Engineer: The target is the 16S rRNA (guanine(966)-N(2))-methyltransferase RsmD from a Dehalococcoidia bacterium.

Target sequence: MATDWSRVLDLYAGTGALGIEALSRGAEWADFVEKKPRLCALIKENLERTGFAAQGTVYCVSAAKALSILDGEYGILFMDPPYADSSLTTTAEKLASSRLVGKESTLVIEHSRRVPLKERYGDFHQIKNLHHGDSYVSVYQYAEGES

Starting minibinder: GRDERRRYLYELRGTKSITMNIFLMLLSDGLLPIDDNMTNEEIDAEIALAEAVLAAIAEDYRRDRDRDRDRDRDYDRDRDRLEELIRRLRRLRQ

Predicted starting complex, target first:
Amino acid sequence: MATDWSRVLDLYAGTGALGIEALSRGAEWADFVEKKPRLCALIKENLERTGFAAQGTVYCVSAAKALSILDGEYGILFMDPPYADSSLTTTAEKLASSRLVGKESTLVIEHSRRVPLKERYGDFHQIKNLHHGDSYVSVYQYAEGES
Amino acid sequence: GRDERRRYLYELRGTKSITMNIFLMLLSDGLLPIDDNMTNEEIDAEIALAEAVLAAIAEDYRRDRDRDRDRDRDYDRDRDRLEELIRRLRRLRQ
């Protein structure tokens, strides 16, 4: 179950903390998606201050728009949407079926315990989760059919 | 400089508290390899973070009044994998 850390997607980036942490731990490239212009500027500032400005791109668009314009597979894809985002499961379905994932991709989704996620999105199956306060972090990887 | 960049990274972790829980989980599951070139200072910082997450998940588990077999199993698994990560980090110290 090797994970490809060459390209990372931070789909609801906020301050960029997840994508920048990945860069600090050896990821080669991170793309950050955030729709609020003030937060996009903050991500750019945080990339500068941490020394990773040359290893990432900030897309100031919605997550839905990003799925239509981004290209190429990511090894790690983070989704940490705003609290109680009702579109989360729809976005997870679209992402798991998109050209942005491959067989070595890992999806890491933070969600409220009030927004349960499916065991499976396309060919991506939940392999674990982590309970954190009022939230869960659910991890999905590619798995061909079970017996 | 390098110290300044590291301080900003630490501050960023504070803006999204789940960040360290995610990355420690990825390390403990082998999805993110441990950096064999860490200094003892960096190793001690990782151990301190893992110990803080252990304490946090233990407190969260104690507060959970609707614990069932699945919740108990998840907590036991998470505790065990963090404890093993700490043992691995201690073995890397020079």

All structures and outcomes here are computed, not measured.

Would R13H/D60L strengthen the binder's grip?

Analyst: No, the predicted grip is far weaker. In binder helix 1, R13 forms a salt bridge with target E21, whereas histidine only rests against target A17. L60 makes no stable contact, and the binder shifts. Losing the charge pair probably contributes.

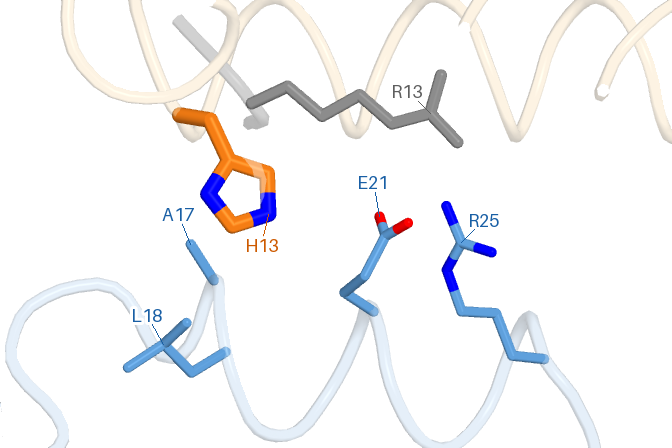
R13H near target A17, E21 and R25, with the old side chain gray, the new one orange and target residues blue. Only one of the repeated predictions is pictured each time, with dashes for its possible hydrogen bonds; a bond that most other predictions lack is treated as absent in the text.

Engineer: I'm worried Y8D/E46K might wreck binding. Should I be?

Analyst: Yes, predicted binding worsens sharply, with no reliable placement of the binder. Its Y8 lay against target R49 and T50, and its E46 paired with target R25, which lysine would likely repel.

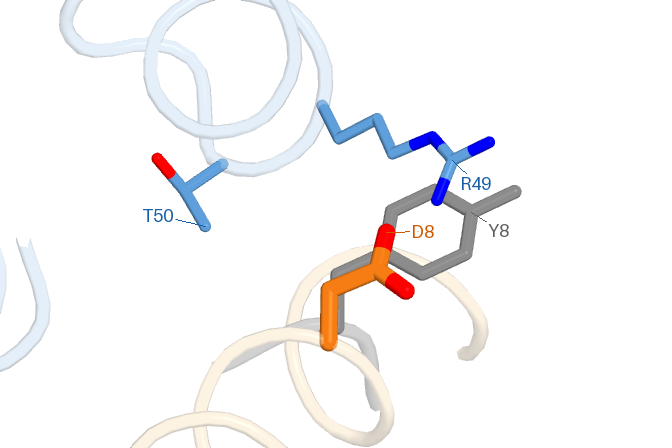
Y8D with target R49 and T50.

Engineer: Is I57E/D78N worth pursuing?

Analyst: Yes, it is predicted to bind better and becomes the current lead. In binder helix 3, glutamate hydrogen-bonds to target H132, where isoleucine had no lasting contact. In helix 4, N78 settles against target L130, which aspartate only grazed. Either could explain the gain.

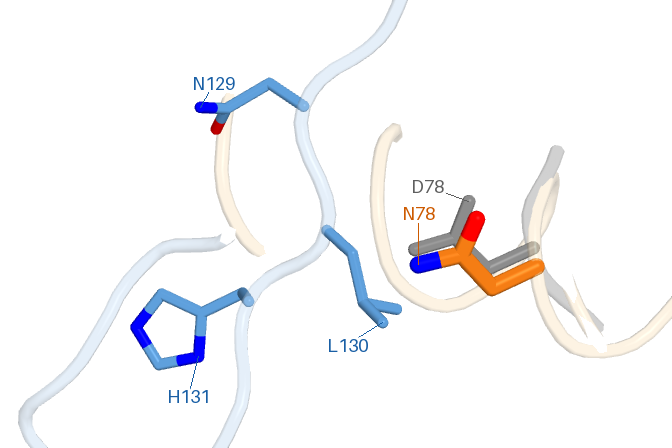
D78N with target N129, L130 and H131.

Engineer: Does Y8R/T19A gain affinity?

Analyst: No, modelled affinity falls greatly. R8 brings positive charge beside target R49. In binder helix 2, alanine keeps threonine's contact with target L18 but loses E21. Binder L26 and L31 also lose their contacts with target W5.

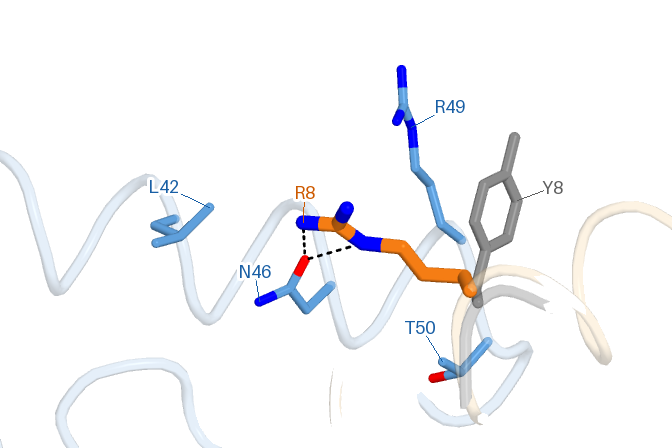
Y8R with target N46, R49 and T50.

Engineer: Judge L9I/K16A/M20F/F23Y: does binding drop?

Analyst: Yes, steeply in the prediction. Binder F23 nestles among target W5, L18, E21, A22, R25 and F78, but tyrosine here holds none of them. Alanine also removes the salt bridge from binder K16 to target D80. I9 keeps leucine's contacts, and F20 finds no steady partner.

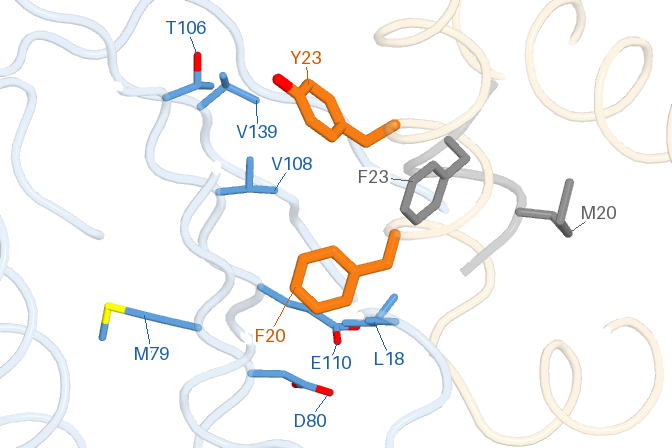
F23Y and M20F with target L18, D80, V108 and V139.

Engineer: Is N21D/F23H/L26I/L31V worse than the current lead?

Analyst: Yes, far worse by prediction, and it docks differently. H23 leaves the phenylalanine's pocket for target V137 and V139, I26 and V31 lose target W5, and D21 lands near the like-charged target E21. Helix 2 seems to have lost its hydrophobic anchoring.

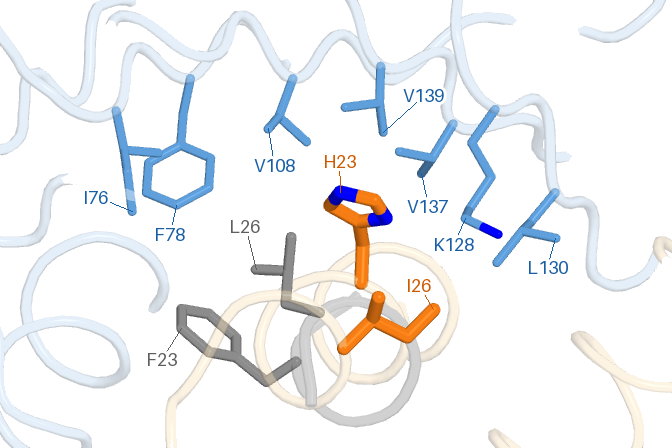
F23H and L26I with target F78, L130, V137 and V139.

Engineer: Would N21F/F23N/L27N/L32R tighten the grip?

Analyst: No, the predicted grip weakens, again in a different pose. Small, polar N23 touches only target V108. F21 moves onto target A17, L18 and E21, N27's backbone bonds to target W5, and R32 pairs with target E21, apparently without making up the loss.

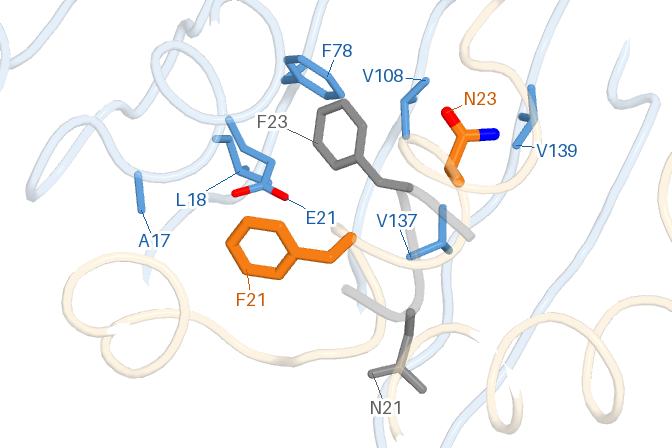
F23N and N21F with target A17, L18, E21 and V108.

Engineer: Should I worry about L12Q/T19D/R77Q/R81Q?

Analyst: Yes, binding is predicted to suffer badly. Binder L12 covers target T15, A17, I20 and N46, while polar glutamine just brushes A17. D19 puts negative charge near target D80 and E110. Those likely costs outweigh Q81's new hydrogen bond to target K128, and position 77 stays unengaged.

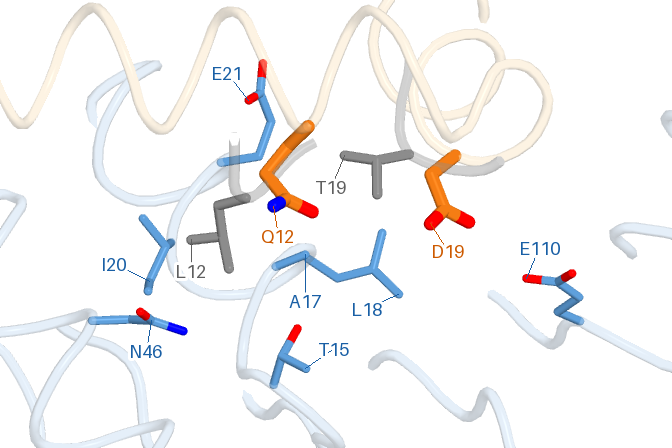
T19D and L12Q with target A17, L18, I20 and E110.

Engineer: Is R13E/F23W/N78S/R81N worth following up?

Analyst: No, it is expected to bind far worse, and no dependable pose emerges. Glutamate would face target E21 with the same charge, and tryptophan may overfill the pocket, though neither mutation is isolated.

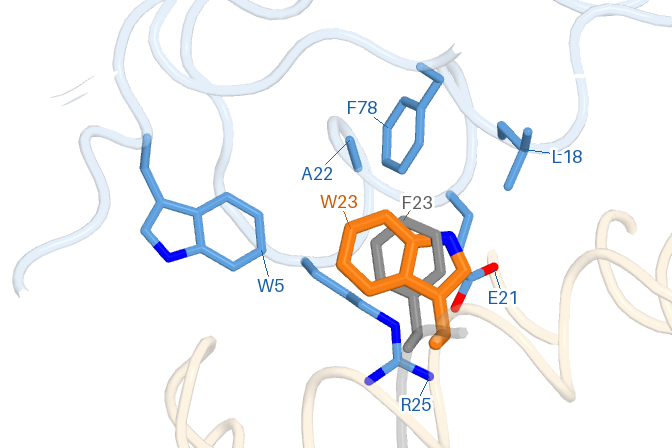
F23W with target W5, L18, A22 and F78.

Engineer: Does Y8L/K16F/D29I/N78D raise affinity?

Analyst: No, computed affinity is much lower. In the binder's first loop, phenylalanine gives up lysine's salt bridge to target D80 and its packing on A17 and L18. D78 loosens from target L130, while L8 and I29 still touch target R49 and K128 respectively.

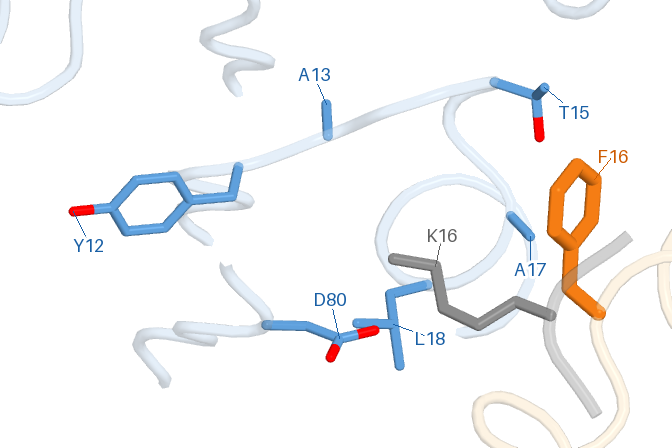
K16F with target A17, L18 and D80.

Engineer: Does binding drop with L12M/L27N/D29W/L32N?

Analyst: Yes, the predicted drop is large. W29 spreads across target K128, N129, L130 and V139, but M12 loses target T15 and N46, and N32 loses target R25. N27 remains peripheral. Binder T15 also loses its hydrogen bond to target T15, so added contact need not mean a better fit.

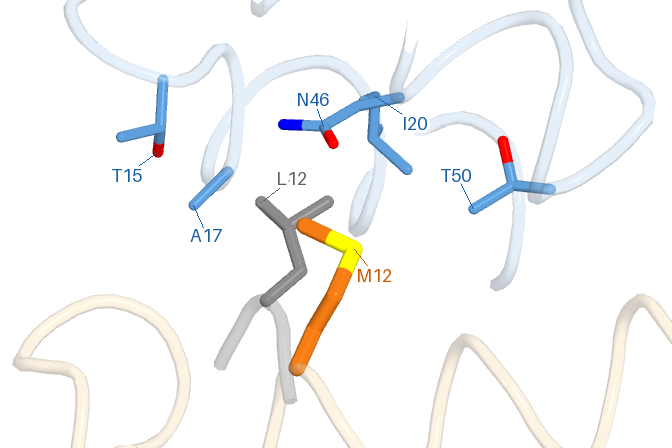
L12M with target T15, A17, I20 and N46.

Engineer: Is Y8R/R13F worse than the current lead?

Analyst: Yes, much worse in the model. R8 hydrogen-bonds to the backbone of target R49. F13 trades the salt bridge with target E21 for packing on A17, I20 and N46, while binder L12 loses target I20. The ring may be crowding that leucine.

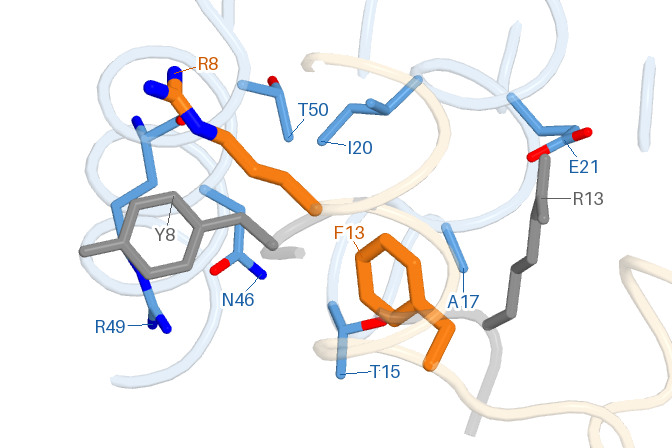
R13F and Y8R with target I20, E21, N46 and R49.

Engineer: Would F23E/D64Q strengthen the hold?

Analyst: No, the predicted hold is far weaker, with no trustworthy pose. Glutamate would bury a charge in a largely hydrophobic pocket beside target E21, and glutamine cannot keep binder D64's salt bridge to target R113.

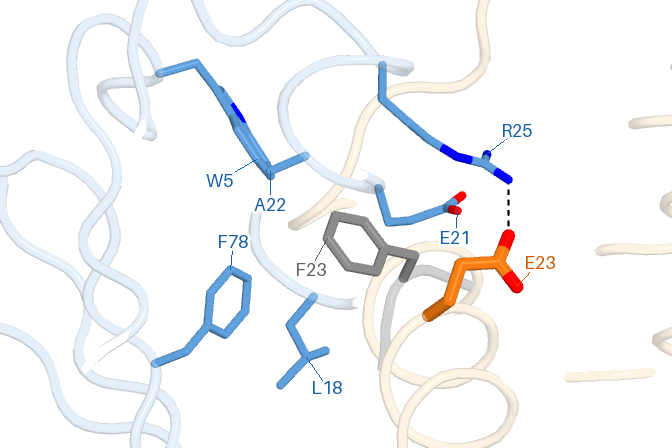
F23E with target W5, L18, E21 and F78.

Engineer: Could Y8E/N21D/L31M/R81S wreck binding?

Analyst: No, it is predicted to enhance binding and becomes the current lead. In the loop after helix 2, M31 keeps the backbone hydrogen bond to target W5 and reaches target V139 instead of M1. S81 removes a positive charge near target K128, which binder N78 now hydrogen-bonds. E8 stays against target R49, plausibly a good charge match, while D21 eases off target H132. No single mutation can take the credit.

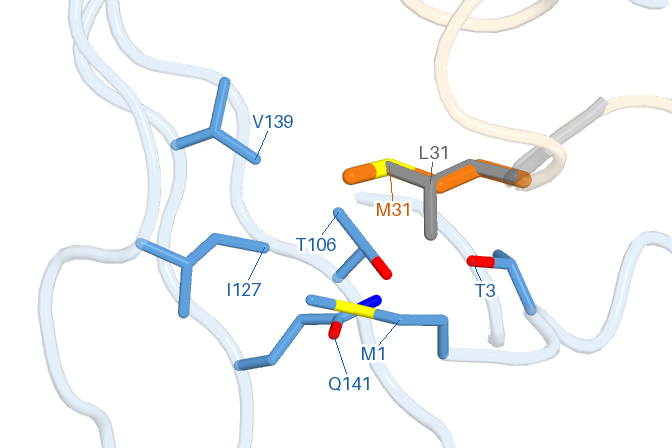
L31M with target M1, I127 and V139.

Engineer: Is I18V/F23Y/D29E/E57M worth pursuing?

Analyst: No, it is predicted to bind far worse. Y23 stays in the pocket this time, adding hydrogen bonds to the target backbone, and E29 keeps the salt bridge to target K128. M57 touches target L130. However, shorter V18 loosens from target E110, H132 and V137, and binder R71 loses target H131, which may explain the decline.

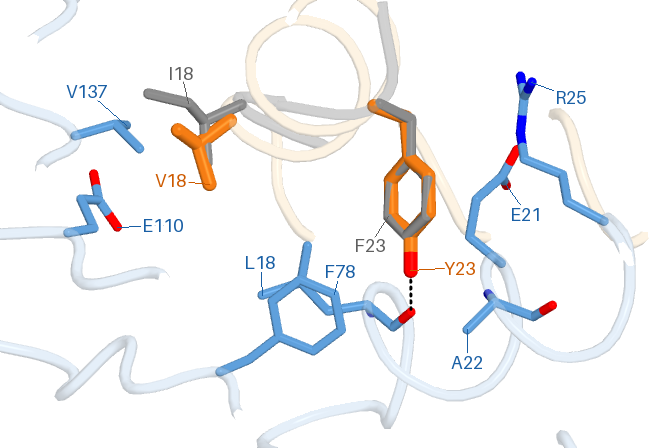
F23Y and I18V with target L18, A22, E110 and V137.

Engineer: Is E8R/K16N/M25Y/N78D a gain in affinity?

Analyst: No, expected affinity falls sharply. N16 reduces the salt bridge with target D80 to a hydrogen bond, and R8 sits by the like-charged target R49. Y25 keeps target L130 but loses methionine's reach to K128 and V139. D78's new salt bridge to target K128 apparently cannot compensate.

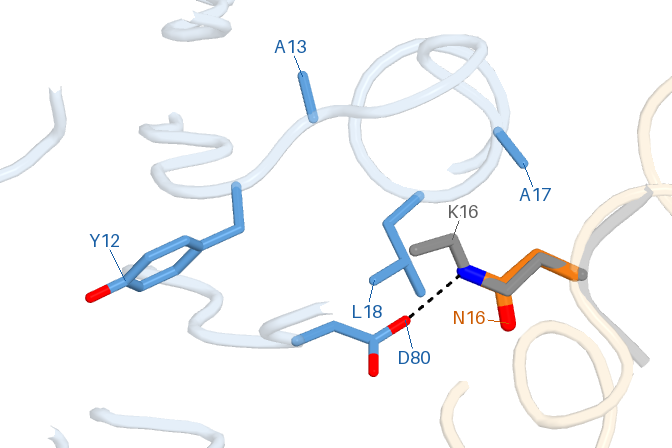
K16N with target A17, L18 and D80.

Engineer: Judge R5P/L12I/L27H/M31E: does binding drop?

Analyst: Yes, heavily in the prediction. Proline loses arginine's hold on target T50 and F52 and may disturb helix 1. I12 loses target I20. E31 exchanges packing on target V139 for hydrogen bonds to T3 and Q141, and H27 bonds to target R25. These polar gains seem a poor substitute for the lost packing.

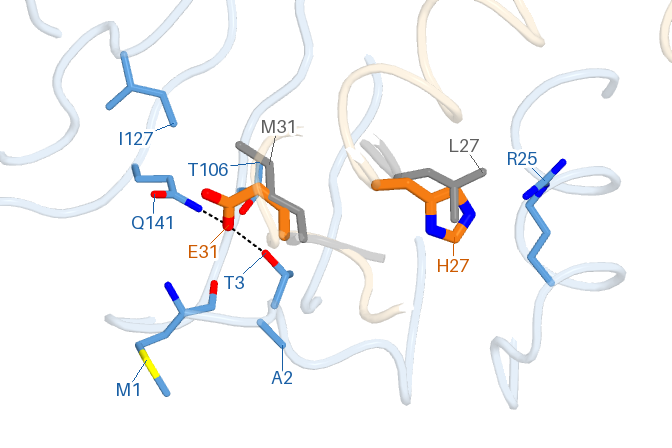
M31E and L27H with target T3, R25 and Q141.

Engineer: Which design is best overall?

Analyst: The one combining I57E/D78N with Y8E/N21D/L31M/R81S. It is predicted to bind far better than the start, with a confidently modelled interface.

Final sequence: GRDERRRELYELRGTKSITMDIFLMLLSDGMLPIDDNMTNEEIDAEIALAEAVLAAEAEDYRRDRDRDRDRDRDYDRNRDSLEELIRRLRRLRQ

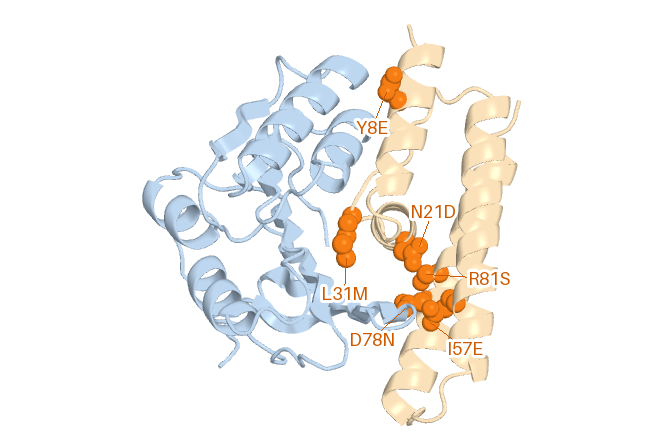
The final complex, with the target pale blue, the binder pale orange and side chains that differ from the start as orange spheres.

Engineer: What does this target want from a binder?

Analyst: The predictions favor a hydrophobic helix 2, with F23 in the pocket around target W5, L18 and F78, supported by binder I18, I22, M25 and L26, then M31 and L32 in the loop. Helix 1 does best with leucine at 12, against target A17 and I20.

Around that core, they favor complementary charges: binder R13 and K16 for target E21 and D80, and binder D29, E46 and D64 for target K128, R25 and R113. Asparagine at 78 and serine at 81 appear to suit the edge near target K128.

Avoid replacing binder F23, L12, R13 or K16, or placing arginine at 8 or aspartate at 19, where each meets like charge. Every trial combines mutations, so these preferences remain inferences.